Researcher: The target is a bacterial DUF4258 domain-containing protein.

Target sequence: MIHLKIFWEDEIREMRNALRTNTGFIVSEHFFKDRMLQRDISLMEVAEIILYGDIVEGFDVAKYPGYCNSDPVRSIIGKTSSGRILTVGVAIKSKQSFCVVTGYEGITPRLQNVAYDKGLLEENIVC

Starting nanobody, numbered sequentially: AVQLQASGGGFVQPGGSLRLSCAASGFTLSTSIMGWFRQAPGKEREFVSYIDDSGGSTYYADSVKGRFTISRDNSKNTVYLQMNSLRAEDTATYYCAKVELTKGGNRYVMVLYWGQGTQVTVSS

Here is the predicted structure of the unmutated complex.
């Protein structure tokens, strides 16, 4: 899928629909074992980010930094009810089928200004 | 089959309290992530609180922190939401929810279940 920002609102709506209707949303075994269990990111926190966060970047096939993604990826950033700021990477398998492929706490340097503009940071400071 | 039944709603004056209950069947509560969502008329369903599966870490939306307390009684397979200092903006249908991963081949499918809600109305 070609990455165009004008489709992000439609894409997040479809992701939320897939989660709410129990259709087509997958978490890879690698993400479950390596990110959730080892990094203490809960399934509910992932759900919160999808339901209430914002897509802030997108990557076409093979463009995600550090690995050769086989599907387009969208980064969703948000603040959980516990106050943590998480970034969740979601692969788009089809219009109605998605997979959580990565997640981490915090904000990468390339997203600092976007996070500030969305009210996730009080000051635009890298600590 | 997973079934969730929320109860305990009602009419209450501002500043009052209610305790919601969520009776669960078809799964073991102590190994599940459970939460509460609410939906006011004309609005999208929003997150309220959840309790994790490892014995009691609790999380709250900012709008309810300090006023609401989620808890779990595994012997009764029931999740509770104690709501204190209620305000008019807490008026909503409250839904108990379960989030799980189910194995589908070599991947985990993320599923969010919820059942019928219970109405909470806070009015003078």
């Amino acid at each position: 899928m070609i990455h165009l920002k004008i489709f992000w609102e439609d894409e997040i709506r479809e992701m939320r629909n897939a989660l709410r209707t129990n259709t087509g949303f997958i978490v890879s075994e690698h993400f479950f074992k390596d990110r959730m269990l080892q990094r203490d990111i809960s399934l509910m926190e992932v759900a919160e980010i999808i339901l209430y966060g914002d897509i802030v970047e997108g990557f076409d096939v093979a463009k995600y930094p550090g690995y050769c993604n086989s599907d387009p990826v969208r980064s969703i950033i948000g603040k959980t009810s516990s106050g943590r700021i998480l970034t969740v990477g979601v692969a788009i398998k089809s219009k109605q089928s998605f997979c959580v492929v990565t997640g981490y706490e915090g904000i990468t340097p390339r997203l600092q200004n976007v996070a500030y503009d969305k009210g996730l940071l009080e000051e635009n400071i890298v600590c | 089959a997973v079934q969730l039944q929320a109860s305990g709603g009602g009419f209450v004056q501002p500043g009052g309290s209610l305790r919601l209950s969520c009776a669960a069947s078809g799964f073991t509560l102590s190994t599940s992530i459970m939460g509460w969502f609410r939906q006011a008329p004309g609005k999208e369903r929003e997150f309220v609180s959840y309790i994790d599966d490892s014995g009691g870490s609790t999380y709250y939306a900012d709008s309810v922190k300090g006023r609401f307390t989620i808890s779990r009684d595994n012997s009764k397979n029931t999740v509770y939401l104690q709501m204190n200092s209620l305000r008019a903006e807490d008026t909503a249908t409250y839904y108990c929810a379960k989030v799980e991963l189910t194995k589908g081949g070599n991947r985990y499918v993320m599923v969010l279940y919820w059942g019928q809600g219970t109405q909470v109305t806070v009015s003078s």

Modeller: Every structure and outcome here is a model's prediction rather than an experimental measurement.

Researcher: The first design puts aspartate in place of Ser54 in the binder's CDR2, where serine has no steady contact with the target. What happens?

Modeller: Computed binding goes up, and this design becomes the incumbent, the best so far and the base for further swaps. Asp54 only grazes the target's Arg39, and the binder's Tyr50 loses its hydrogen bond to the target's Ser42. Attraction between opposite charges may help, but so faint a contact explains little.

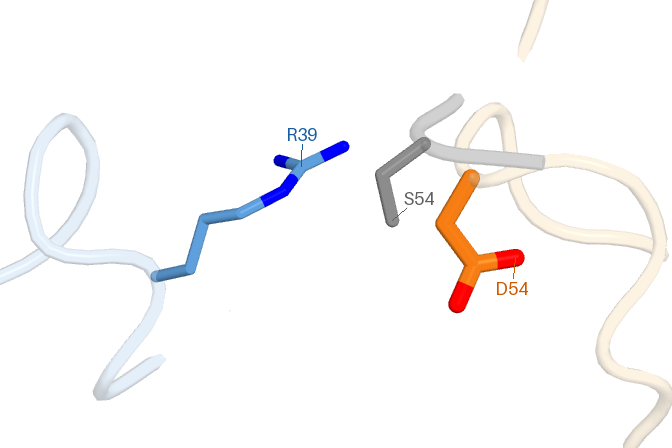
Aspartate in place of Ser54 near the target's Arg39, with the old side chain gray, the new one orange and target residues blue. Each close-up shows one of several predicted models, with close polar atoms joined by dashes; the text goes by what most predictions agree on, which may be fewer bonds.

Researcher: What about glycine in place of Asp54, with lysine in place of Tyr108 in CDR3? The aspartate brushes the target's Arg39, while the tyrosine lies against the target's Val27, Glu29 and Phe32 and hydrogen-bonds to Val27, backbone to backbone.

Modeller: This design is far less likely to bind, by the model, so the incumbent stays. No reliable placement emerges. Lysine's charge may suit that partly nonpolar patch poorly, though its effect cannot be separated from the glycine's.

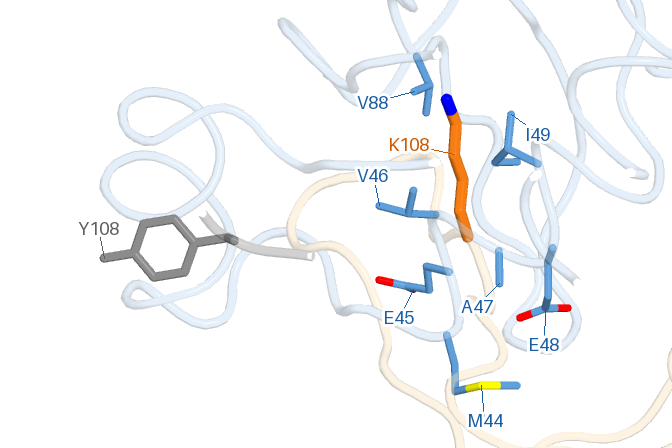
Lysine in place of Tyr108, overlaid on the earlier pose, with target residues including Met44, Glu45 and Glu48.

Researcher: And tyrosine in place of Met110? This CDR3 methionine nestles among the target's Leu19, Val27, Leu43, Val46 and Ala47, and its backbone pairs with that of the target's Phe25.

Modeller: Computed binding goes down sharply, and methionine stays. The model cannot settle on a bound arrangement. A flexible methionine can bend to fit a hydrophobic pocket, whereas a rigid ring with a polar hydroxyl probably cannot fit this one.

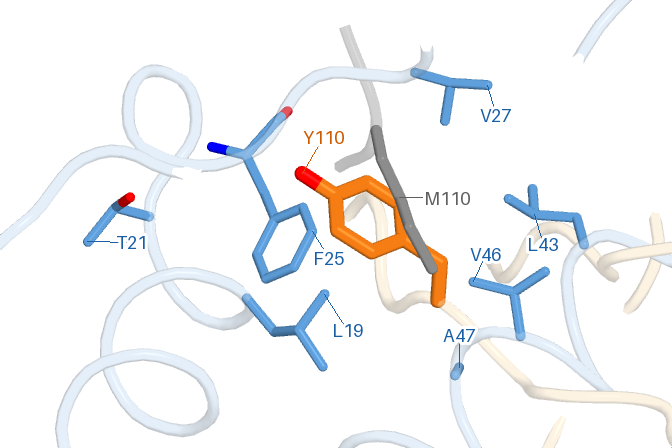
Tyrosine in place of Met110, overlaid on the earlier pose, with the target's Leu19, Phe25, Val27 and Leu43.

Researcher: Val99, also in CDR3, touches the target's Leu43 and Met44. How does leucine in place of Val99 fare?

Modeller: It is expected to enhance affinity and joins the incumbent. Leu99 keeps both contacts and reaches Ala47 on the same target helix, while the binder's Met110 gains packing against the target's Phe25. The extra carbon plausibly fills space that valine leaves empty.

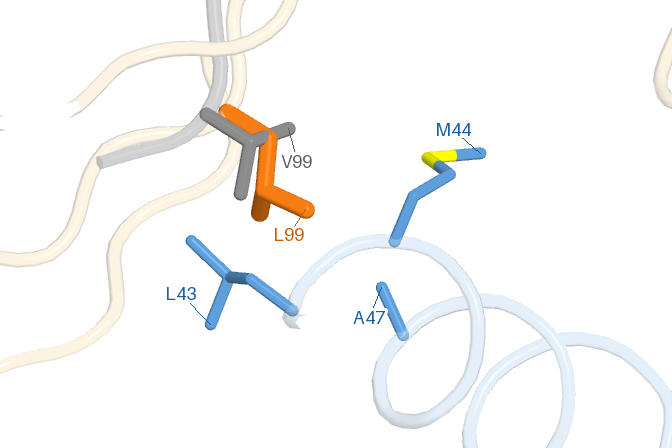
Leucine in place of Val99, beside the target's Leu43, Met44 and Ala47.

Researcher: What does lysine in place of Tyr50 do? That CDR2 tyrosine rests on the target's Met44.

Modeller: It is expected to reduce affinity greatly, so tyrosine remains. There is no dependable pose to inspect. Aromatic rings pack well against methionine, and a slender, charged lysine probably offers a poor substitute for that broad surface.

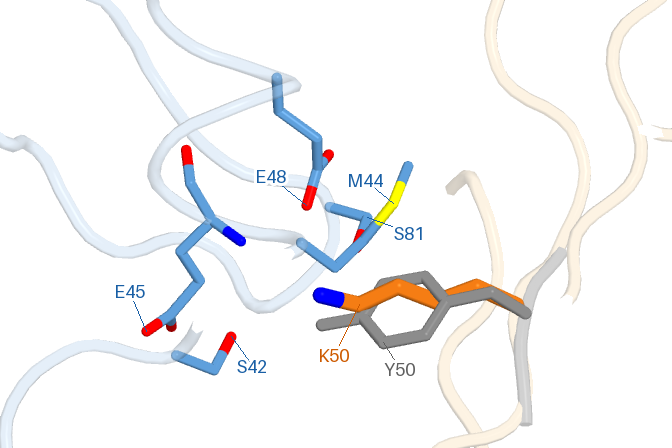
Lysine in place of Tyr50, overlaid on the earlier pose, with the target's Ser42, Met44, Glu45 and Glu48.

Researcher: Next comes glutamine in place of Asp54, with valine in place of Leu112 in CDR3. In the incumbent, Asp54 has no steady partner, and Leu112 shares a backbone hydrogen bond with the target's Leu19.

Modeller: Computed binding goes down steeply, and neither swap is kept. Gln54 finds no partner either, and Val112 only skims the target's Leu19 and Asn22. The binder's Leu99, Val109 and Val111 lose contact with the target's Ala47, Asn22 and Thr21, respectively. The shorter valine may loosen CDR3, although losing the aspartate could also matter.

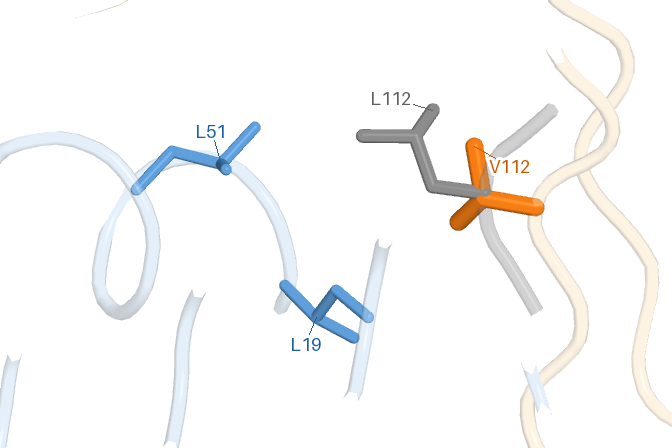
Valine in place of Leu112, with the target's Leu19 and Leu51.

Researcher: Suppose lysine in place of Tyr50 comes with asparagine in place of Leu101. The tyrosine meets the target's Met44, and the CDR3 leucine meets the target's Val27, Phe32 and Leu43.

Modeller: By the model, that design is much less likely to bind, and the incumbent stands. Its position on the target is unresolved. Polar asparagine seems ill suited to those greasy neighbours, but the lysine alone already brings a large predicted loss, so asparagine's share is unknown.

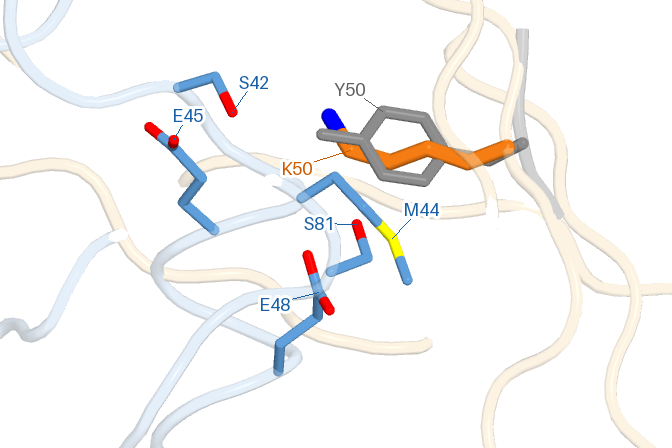
Lysine in place of Tyr50 in the paired design, overlaid on the earlier pose, with the target's Ser42, Met44 and Glu48.

Researcher: How about glutamate in place of Tyr50, plus leucine in place of Val109 in CDR3? The old residues touch the target's Met44 and Asn22, respectively.

Modeller: The pair is expected to reduce affinity substantially and is dropped. Glu50 still touches the target's Met44 and hydrogen-bonds to its backbone and to the target's Ser42, while Leu109 keeps valine's contact. However, the binder's Ile33 loses the target's Leu43 and Met44. New hydrogen bonds may not repay lost hydrophobic packing, though neither swap is isolated.

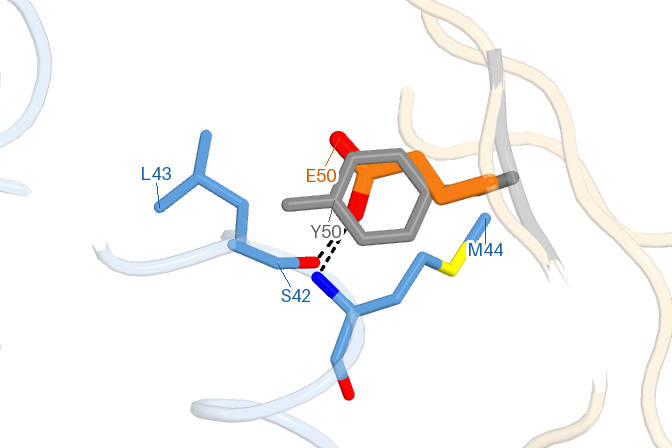
Glutamate in place of Tyr50, with the old binder overlaid on the new pose, beside the target's Ser42, Leu43 and Met44.

Researcher: And valine in place of Met110? The methionine now contacts the target's Leu19, Phe25, Leu43 and Val46, with its backbone bond to Phe25 intact.

Modeller: Computed binding goes down a long way, leaving the incumbent unchanged. No trustworthy complex emerges. Valine is hydrophobic but probably too short for the pocket. Taken with the tyrosine result, this suggests that both reach and shape matter here.

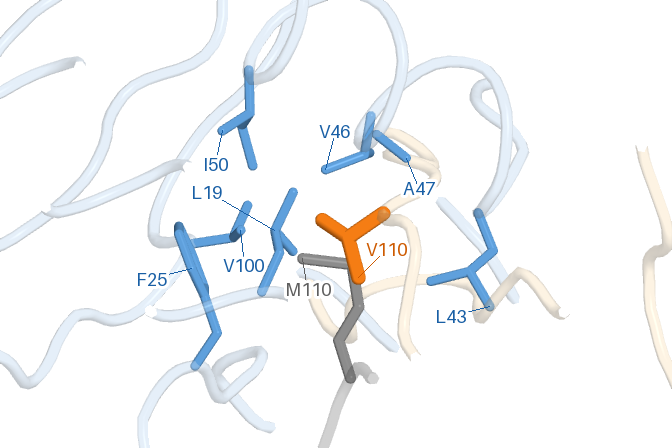
Valine in place of Met110, overlaid on the earlier pose, with the target's Leu19, Phe25, Leu43 and Val46.

Researcher: In CDR1, Ile33 sits against the target's Leu43 and Met44. What comes of leucine in place of Ile33?

Modeller: The model makes this design far less likely to bind, so isoleucine stays. Leu33 scarcely reaches the target's Leu43, and the binder's Leu99 and Val109 lose the target's Ala47 and Asn22. The two side chains are isomers, so the position of the branch probably determines how well the binder seats on this helix.

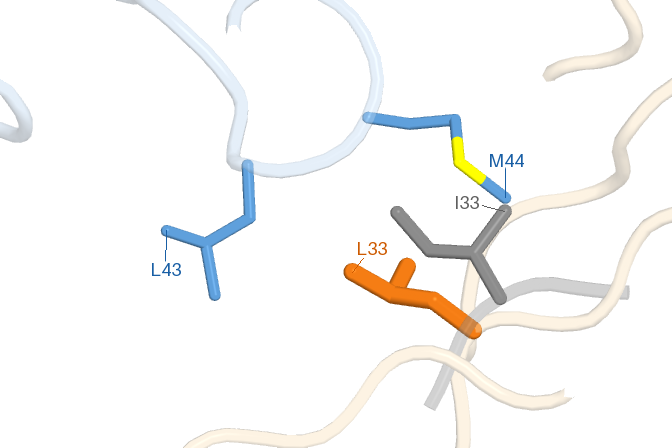
Leucine in place of Ile33, beside the target's Leu43 and Met44.

Researcher: What about isoleucine in place of Tyr108? The tyrosine leans on the target's Glu29 and Phe32 and pairs with the backbone of its Val27.

Modeller: Computed binding is essentially unchanged, and the incumbent keeps tyrosine. Ile108 preserves the backbone bond and touches all three target residues. The ring therefore seems dispensable if another sizeable hydrophobic side chain covers the patch.

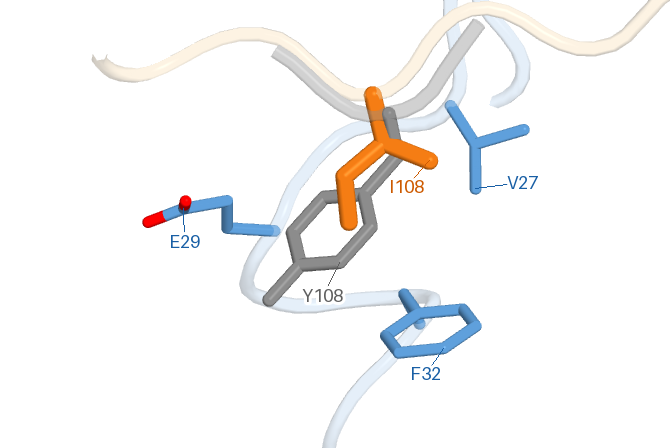
Isoleucine in place of Tyr108, with the target's Val27, Glu29 and Phe32.

Researcher: And phenylalanine in place of Leu112, whose backbone hydrogen-bonds to the target's Leu19?

Modeller: This design is more likely to bind, by the model, and becomes the incumbent. Phe112 presses against the target's Leu19 and makes a backbone hydrogen bond to its Asn22. In the binder's framework, Glu44 gains a salt bridge with the target's Arg20, though Phe37 loses some packing. The larger side chain may cover the nonpolar surface better, which fits the predicted loss in the design carrying valine here.

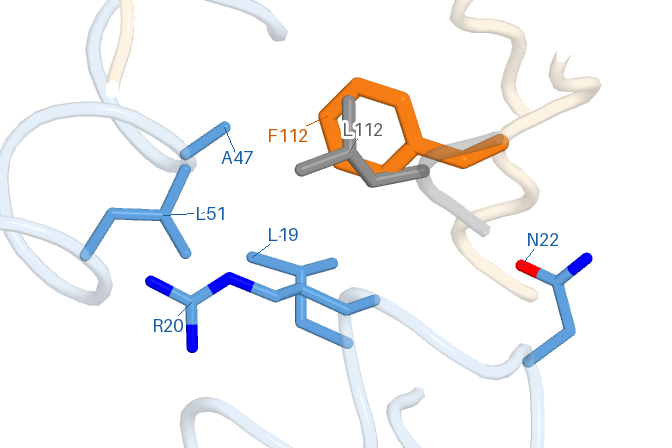
Phenylalanine in place of Leu112, with the target's Leu19, Arg20, Asn22, Ala47 and Leu51.

Researcher: Another design has threonine in place of Gly104 and tyrosine in place of Val111, both in CDR3. The glycine has no lasting target contact, and the valine touches the target's Asn22.

Modeller: Together they are expected to enhance affinity, and both enter the incumbent. Thr104 has no steady partner, while Tyr111 spreads over the target's loop residues Thr21 and Asn22. The binder's Phe112 gains a backbone bond with the target's Leu19 and packing against its Met44, although Leu101 and Met110 in the binder shed some contacts. Broader coverage of the loop may help, but so might threonine stiffening CDR3.

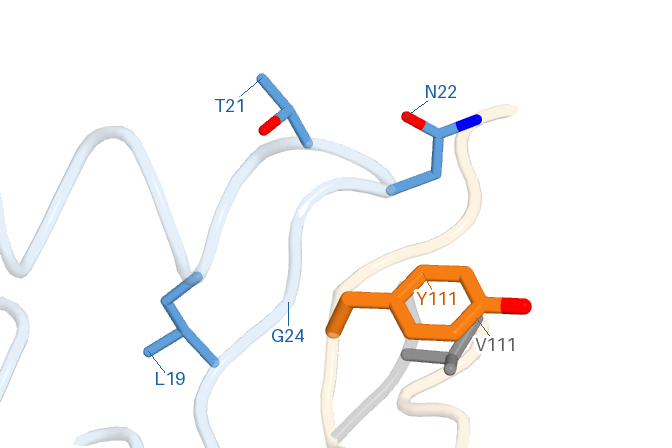
Tyrosine in place of Val111, with the target's Leu19, Thr21, Asn22 and Gly24.

Researcher: Arg107 in CDR3 lies against Ile26 on a target strand. What does aspartate in place of Arg107 do?

Modeller: Predicted affinity stays about level, so arginine is retained. Asp107 touches the target's Ile26 and Ser28 and hydrogen-bonds to the backbone of its Glu29, while the binder's Tyr108 loses packing with the target's Val27. A positive charge seems unnecessary here.

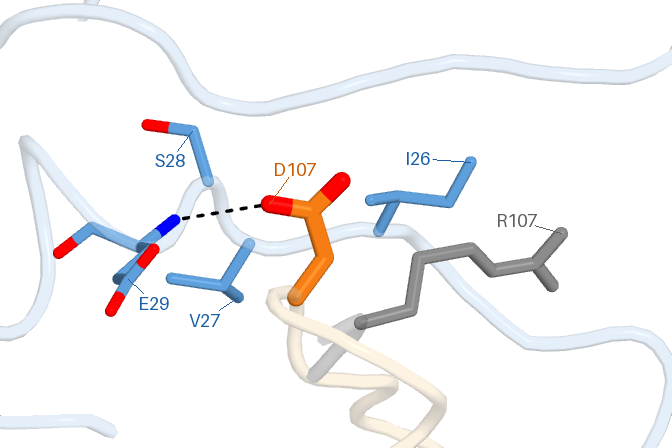
Aspartate in place of Arg107, with the target's Ile26, Val27, Ser28 and Glu29.

Researcher: What about glycine in place of Ile33 with arginine in place of Tyr50? Both old residues contact the target's Met44, and the isoleucine also meets its Leu43.

Modeller: Computed binding goes down markedly, and the incumbent holds. Gly33 has no steady contact, while Arg50 touches the target's Met44 and forms a salt bridge with its Glu48. That bridge probably cannot make up for removing two hydrophobic side chains from the helix, though the swaps' separate effects are unknown.

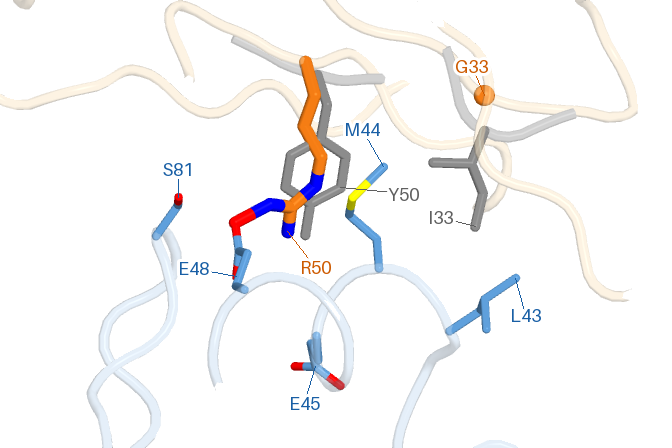
Arginine in place of Tyr50 and glycine in place of Ile33, with the target's Leu43, Met44 and Glu48.

Researcher: And tryptophan in place of Arg107, with glutamate in place of Val109? The arginine touches the target's Ile26, and the valine now touches its Gly24.

Modeller: This design is expected to reduce affinity strongly and is set aside. Trp107 contacts the target's Ile26, Ser28 and Cys99, and Glu109 shifts onto that same isoleucine. The binder's Phe112 loses its backbone bond to the target's Leu19 and its contact with the target's Met44. Added bulk, or a charge beside a nonpolar residue, may pull CDR3 out of position.

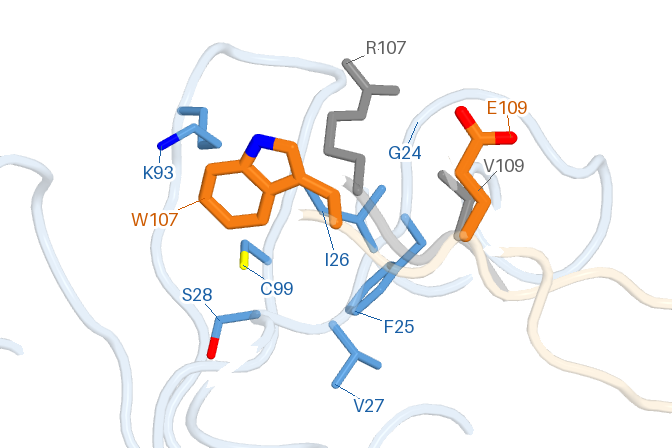
Glutamate in place of Val109 and tryptophan in place of Arg107, with the target's Gly24, Ile26, Ser28 and Cys99.

Researcher: Which design comes out best overall?

Modeller: The one carrying Asp54, Leu99, Thr104, Tyr111 and Phe112. By the model, it is far more likely to bind than the start, and its interface is predicted with confidence.

Its sequence: AVQLQASGGGFVQPGGSLRLSCAASGFTLSTSIMGWFRQAPGKEREFVSYIDDDGGSTYYADSVKGRFTISRDNSKNTVYLQMNSLRAEDTATYYCAKLELTKTGNRYVMYFYWGQGTQVTVSS

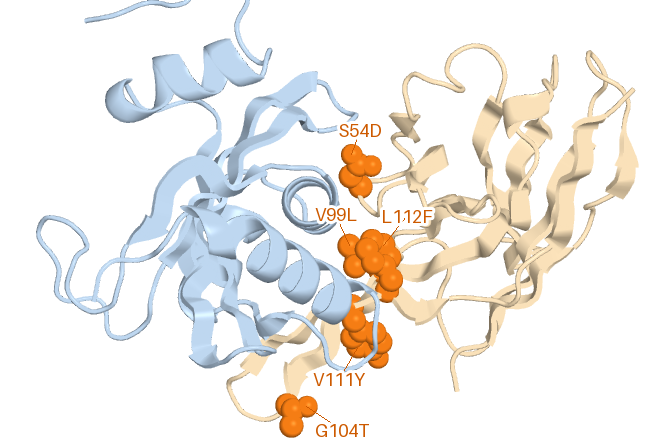
The whole final complex, with the target pale blue, the binder pale orange and side chains that differ from the start as orange spheres.

Researcher: What does this target want from a binder?

Modeller: The predictions favor closely fitted hydrophobic cover for the target's helix at Leu43 and Met44, supplied by the binder's beta-branched Ile33, aromatic Tyr50, and leucines at 99 and 101. They also favor CDR3 pairing its backbone with the target's strand at Phe25 and Val27, with a flexible methionine at binder position 110 and tyrosine or isoleucine at 108. Phenylalanine at 112 suits the surface around the target's Leu19. The binder's Tyr111 and Thr104 are supported only as a pair, and Asp54 is favored without a clear structural reason.

The predictions argue against charge at binder position 50, reshaping Ile33, and a short or ring-bearing residue at 110. With less certainty, because those swaps come in pairs, they also disfavor shrinking residue 112 or putting charge at 108 or 109. Added polar contacts do not appear to compensate for lost hydrophobic fit.